Interviewer: A tryptophan sits among the strands of this site on ribonuclease P protein component 1 from Aeropyrum pernix.

The target sequence is: MKGRRPSHRRQLIPPLLTGLRVKVLAHSDPSLEGLEGWVVVEEARSLRILTLEGRVSTVLKDLAVIEVEAPGGEYIRISGRVLIGNPLDRVKEYRWRVSRRCRSSSRLKT

The starting nanobody is: EVQLVESGGGLVQPGGSLTLSCAASGSSFILYVMAWYRQAPGKKRELVAGILSNGGTIYMDSVKGRFTISRDNAKNSVYLQMNSLRAEDTAVYYCAALEFNSRDGSRLDLYWGQGTLVTVSS

The predicted pose of the binder on its target:
Amino acid sequence: MKGRRPSHRRQLIPPLLTGLRVKVLAHSDPSLEGLEGWVVVEEARSLRILTLEGRVSTVLKDLAVIEVEAPGGEYIRISGRVLIGNPLDRVKEYRWRVSRRCRSSSRLKT
Amino acid sequence: EVQLVESGGGLVQPGGSLTLSCAASGSSFILYVMAWYRQAPGKKRELVAGILSNGGTIYMDSVKGRFTISRDNAKNSVYLQMNSLRAEDTAVYYCAALEFNSRDGSRLDLYWGQGTLVTVSS
């Protein structure tokens, strides 16, 4: 099967978040919960998010659980701690997990 | 240090089309994230669409499929093609530019144009 990847498992993370829509579901700073927008810069330990209201917020990855619209249009929930690390490892994990979701009907937890 | 000038607003009938333009002065346009925001009377400003320096586009659900954002880096300009306009699209539309300063990761500059009025009525 070729084309859009149909589903995700085990917190399959797009290797690049820049350009993707996100929502902060949980954060150690409660004022950031519910923050929604697009990632405009991804840094090693933080995300720079252009919010729906036209502000730019910095969200530390370690402290957050986020919802991300993946390139295929699926929403996934990600612990920000998982986003810290080598982009090549995220590419490998993303492709591997997408393959497993095609073979499995159940959503995996992180 | 960057000036943004919107144009193209006006009065249009429901179902009609309009193209907004935003010209940027200054340097480094190709590095900016560009966006359109709008603010209707009595409402807070809201994002409409954005376009990344690499050309990636984002749209709010309320406009997806009807509006198209684009940029021309040679002309330092960003455009918003608005089709199938509805009365709820009536607002002042603002061009915005986000300048990222990688030297200090906590400093991001956000610039705004003066706005251009779009009225969908008749």

How do they meet?

Designer: All structures and binding outcomes here are model predictions, not measurements. That tryptophan, target W38, lies against binder L47, I58 and M60. Binder Y37 and L47 hydrogen-bond to the target backbone, while CDR3 covers target V40, V41, R48 and V56. Each variant is compared with the parent, the best design so far.

Interviewer: Does A35Y gain or lose affinity?

Designer: It is predicted to lose a great deal. In CDR1, A35 grazes target L50; with tyrosine, no reliable pose emerges. The ring probably lacks room.

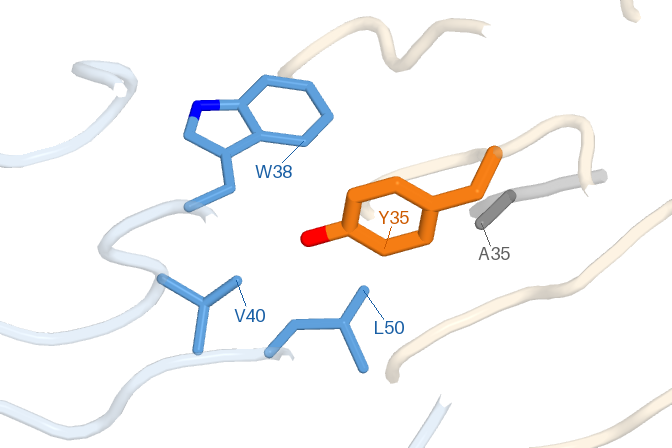
A35Y near target W38, V40 and L50, with the old side chain gray, the new one orange and target residues blue. In every panel, a dashed line is a polar contact in that particular model; some don't hold up in repeat predictions, and the text doesn't count them.

Interviewer: Should L52S keep, gain or lose binding?

Designer: It likely keeps it. This CDR2 leucine touches target T18 and G19, whereas serine finds no lasting partner. The pose shifts, bringing binder Y32 and V33 onto those residues, perhaps compensating. The parent stays.

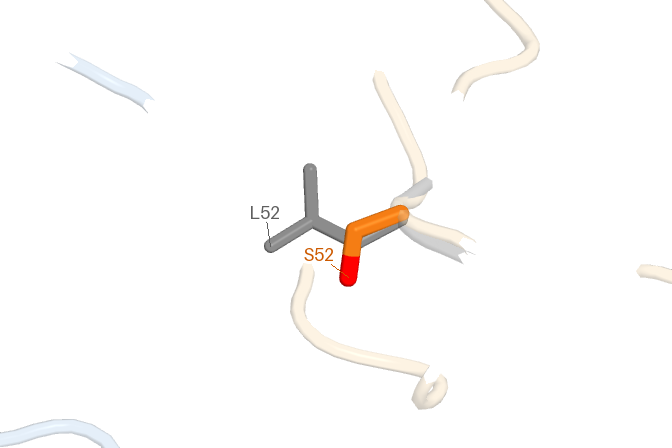
L52S, with the old binder laid onto the new pose.

Interviewer: Is I58W+L98I neutral?

Designer: No, it is predicted to help, and becomes the parent. In CDR2, position 58 keeps target W38 and trades G19 for R21, both plausible partners for an aromatic ring. In CDR3, position 98 moves from target V40 and V56 to L50. This variant cannot assign credit to either mutation.

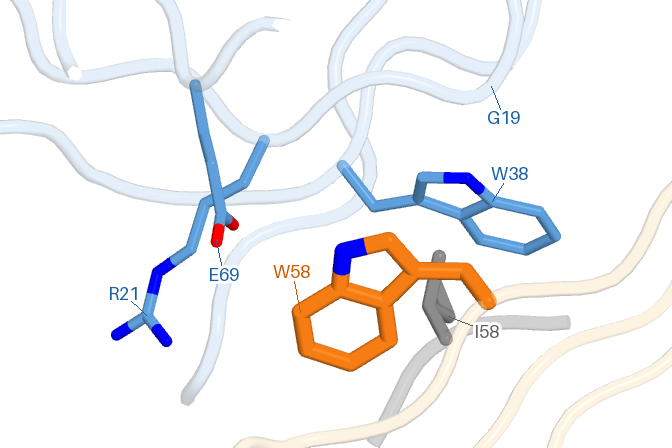
I58W near target G19, R21, W38 and E69.

Interviewer: What happens to binding with G56R?

Designer: It likely stays put. The CDR2 glycine has no stable contact, while arginine hydrogen-bonds to the target's T18 backbone. Binder K64 loses its salt bridge to target E69, possibly offsetting that.

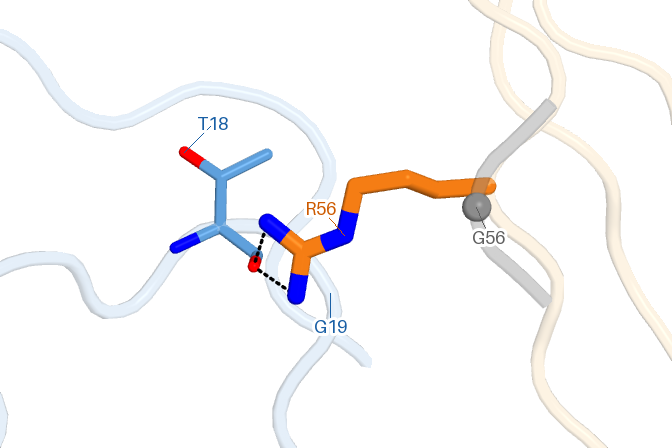
G56R near target T18 and G19.

Interviewer: Does L52F+S106T hurt the interaction?

Designer: Yes, it likely does. Position 52 keeps target T18 but exchanges W38 for G19 and V40, while position 106 in CDR3 retains its backbone bond to target R48. Binder V33 also leaves target W38, and binder W58 leaves target R21. Poorer coverage there may matter, but neither mutation is isolated.

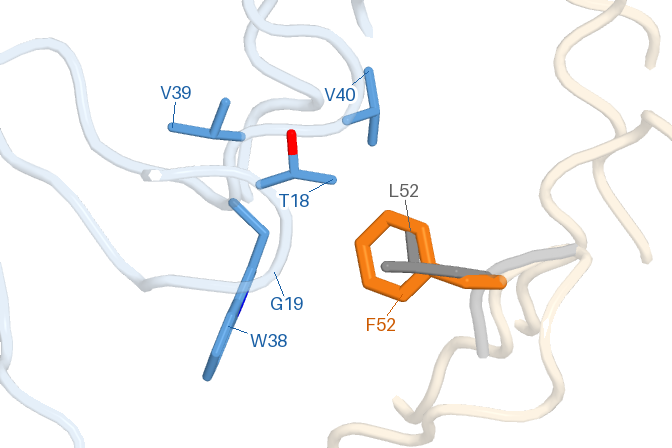
L52F near target T18, G19, W38 and V40.

Interviewer: Does the reversion W58I gain or lose affinity?

Designer: Neither, by prediction, so W58 stays. Isoleucine also reaches target R21 and W38, and binder M60 picks up target R21 and L52. Alongside binder I98, the ring offers no evident advantage.

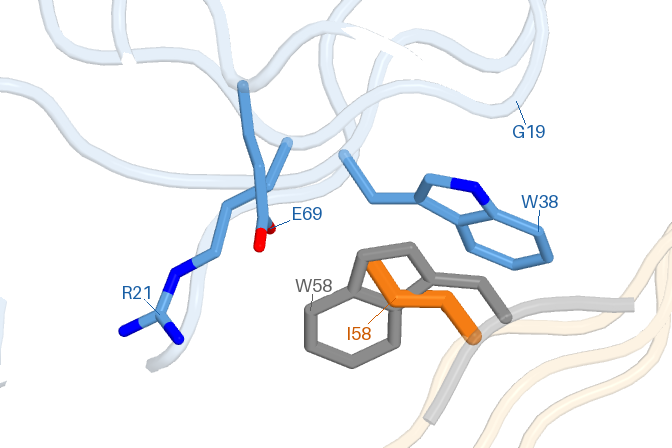
W58I near target G19, R21, W38 and E69.

Interviewer: Is I51Y expected to keep, gain or lose binding?

Designer: It likely keeps it. Either side chain at this CDR2 position only brushes target W38, which may explain the tolerance. The parent is unchanged.

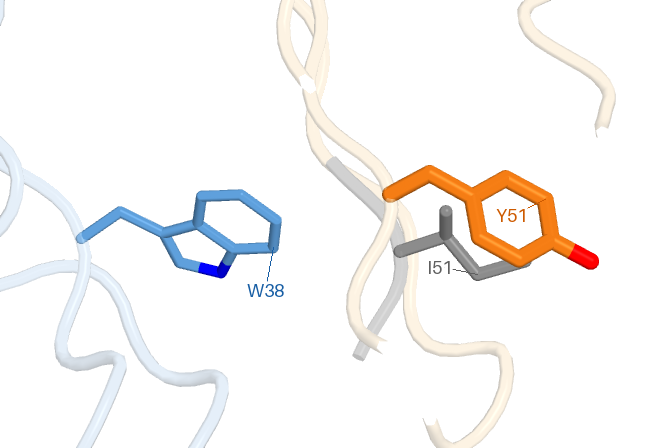
I51Y near target W38.

Interviewer: Is the reversion I98L neutral?

Designer: No, it is predicted to be beneficial. Leucine keeps target L50 and adds V56, so branching farther from the backbone may suit this hydrophobic patch. This becomes the parent, differing from the start only by I58W. The tryptophan therefore appears to help when binder L98 is present.

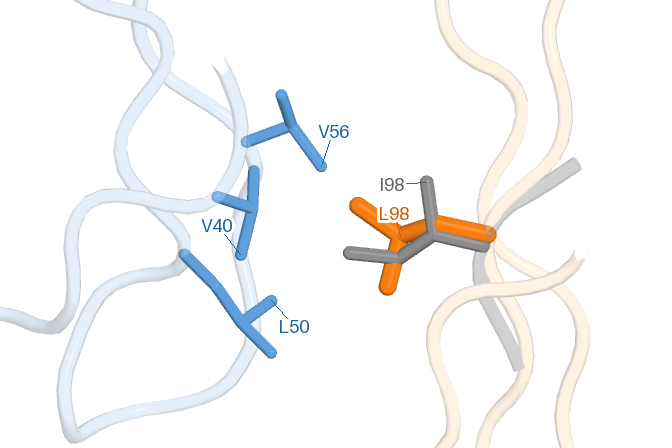
I98L near target V40, L50 and V56.

Interviewer: What happens with G56R on this parent?

Designer: Binding likely holds level. Glycine skims target W38, whereas arginine bonds to the target's T18 backbone and rests against G19. The added contacts bring no evident benefit, and glycine stays.

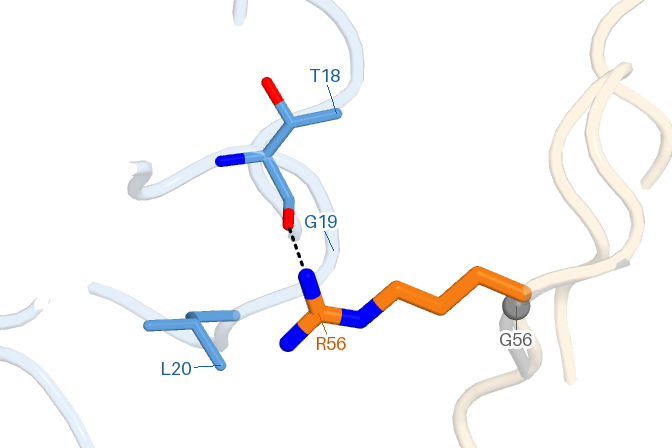
G56R near target T18, G19 and L20.

Interviewer: Is S106D likely to hurt?

Designer: No, the interaction probably stays the same. Both residues bond to target R48 through their backbone, and the new negative charge yields no salt bridge. Serine stays.

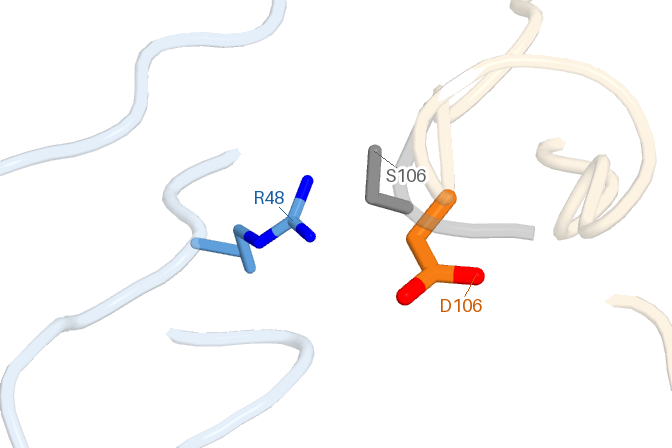
S106D near target R48.

Interviewer: Does G56R+D104P gain or lose affinity?

Designer: The predicted loss is large. Arginine again meets target T18 and G19. In CDR3, D104 has no regular partner, and proline just grazes target E43. Binder V33 and L52 both leave target W38. Since G56R alone is neutral, suspicion falls on the proline, alone or in combination, perhaps through constraining the loop.

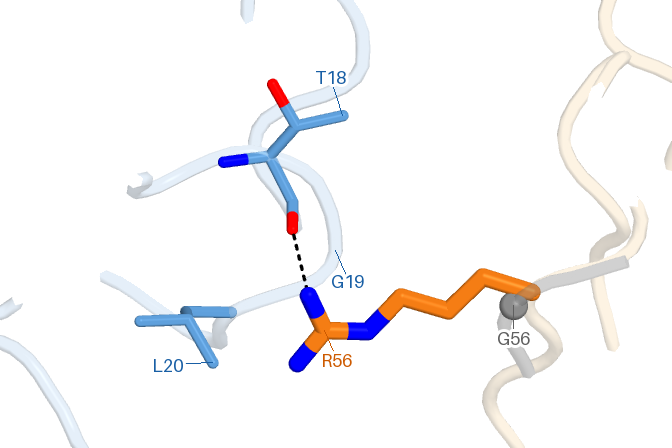
G56R, from G56R+D104P, near target T18, G19 and L20.

Interviewer: Should G56R+G105P keep, gain or lose binding?

Designer: It likely keeps it. Arginine bonds to the target's T18 backbone, and neither glycine nor proline at CDR3 position 105 holds a contact. Binder Y32 gains target V40 and V41, possibly balancing losses elsewhere. Neither mutation is carried forward.

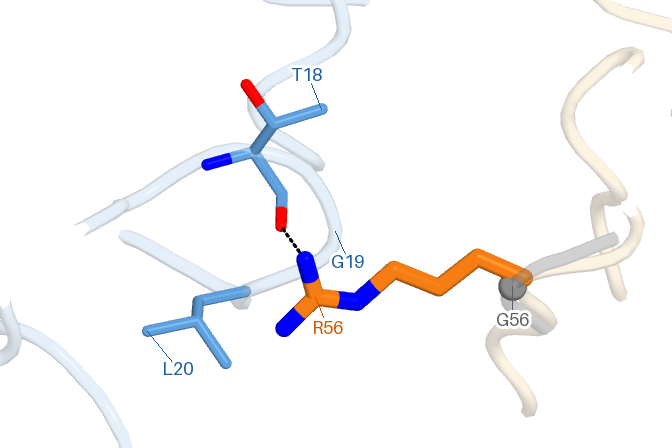
G56R, from G56R+G105P, near target T18, G19 and L20.

Interviewer: Is S106Y neutral?

Designer: No, it is predicted to be detrimental. The backbone bond to target R48 survives, but binder L98 and F100 lose target V56 and V41, respectively. The bulky ring may disturb how CDR3 sits.

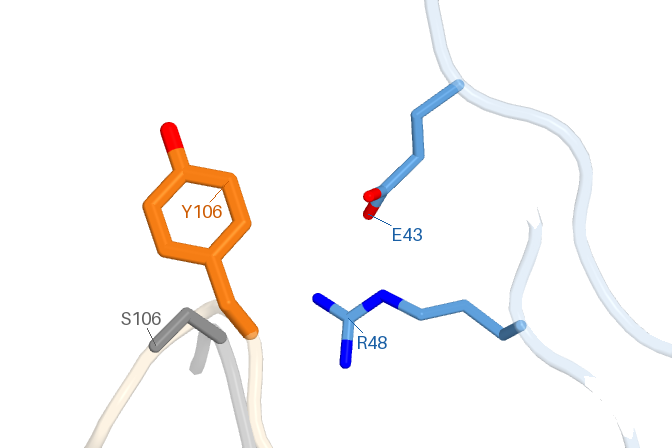
S106Y near target E43 and R48.

Interviewer: What happens to binding with W58Y?

Designer: It likely rises slightly, making this the parent. Tyrosine keeps target R21 and W38, and binder L52 gains target V40. A smaller aromatic may settle a little more comfortably.

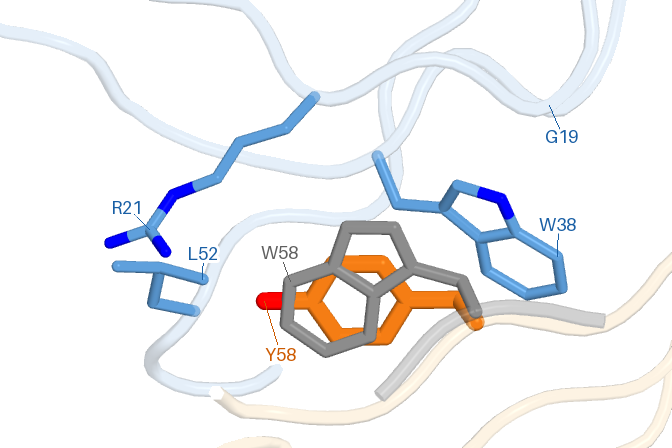
W58Y near target G19, R21, W38 and L52.

Interviewer: Does L110F hurt the interaction?

Designer: Yes, probably severely. This CDR3 leucine nestles against target L50, R55 and V56, while phenylalanine leaves no dependable pose. A larger, rigid side chain presumably fits poorly.

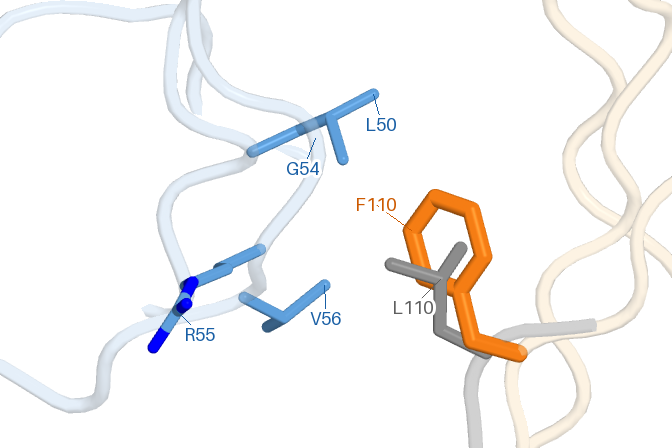
L110F near target L50, G54, R55 and V56.

Interviewer: Does V33Y gain or lose affinity?

Designer: It is expected to lose heavily. Like the CDR1 valine, tyrosine contacts target W38 and V40, and it adds a hydrogen bond to the latter's backbone. However, binder L52 loses target V40, and binder L108 loses target R48 and V56. The extra bulk may displace other parts of the interface.

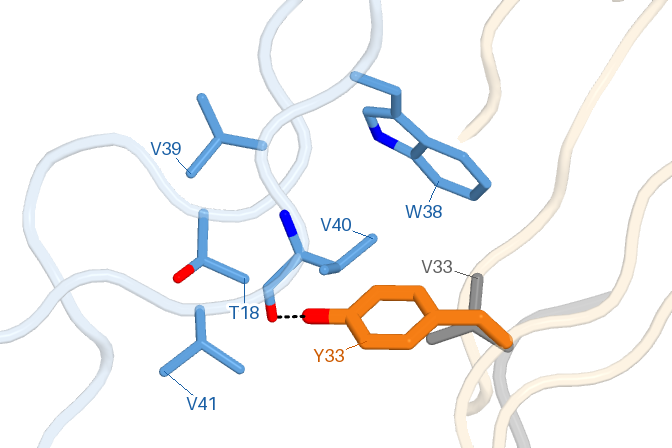
V33Y near target T18, W38, V40 and V41, with the old binder laid onto the new pose.

Interviewer: Which design is best overall?

Designer: The W58Y variant, whose only net mutation is I58Y. It is predicted to bind far better than the start, with moderate confidence in the interface.

Its sequence is: EVQLVESGGGLVQPGGSLTLSCAASGSSFILYVMAWYRQAPGKKRELVAGILSNGGTYYMDSVKGRFTISRDNAKNSVYLQMNSLRAEDTAVYYCAALEFNSRDGSRLDLYWGQGTLVTVSS

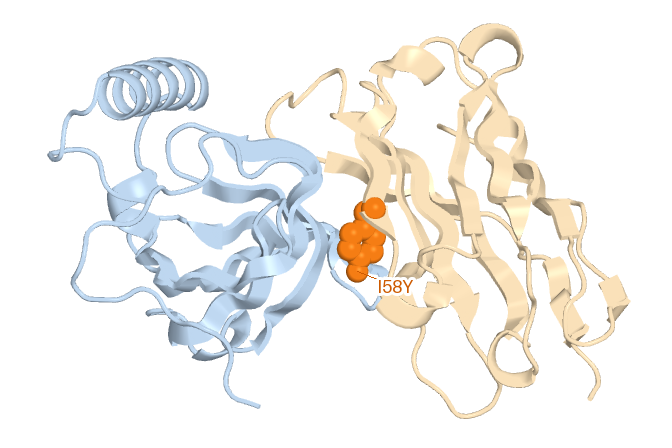
The final complex, with the target pale blue, the binder pale orange and the I58Y side chain as orange spheres.

Interviewer: What does this target want from a binder?

Designer: The predictions favor an aromatic at binder position 58 against target R21 and W38, with tyrosine slightly ahead of tryptophan, together with leucine at binder position 98. They favor modest aliphatic side chains over the hydrophobic strands: binder V33 against target W38 and V40, and binder L110 against target L50 and V56. Binder position 35 is best left small.

Hydrogen bonds join binder Y37, L47 and R45 to the backbone of target T51, L52 and E53, and the binder's S106 backbone to target R48. Binder D61 forms a salt bridge with target R21.

The predictions argue against tyrosine at binder positions 33, 35 and 106, phenylalanine at 110, the L52F+S106T pair and probably proline at 104. Adding charge through G56R or S106D offers no expected gain.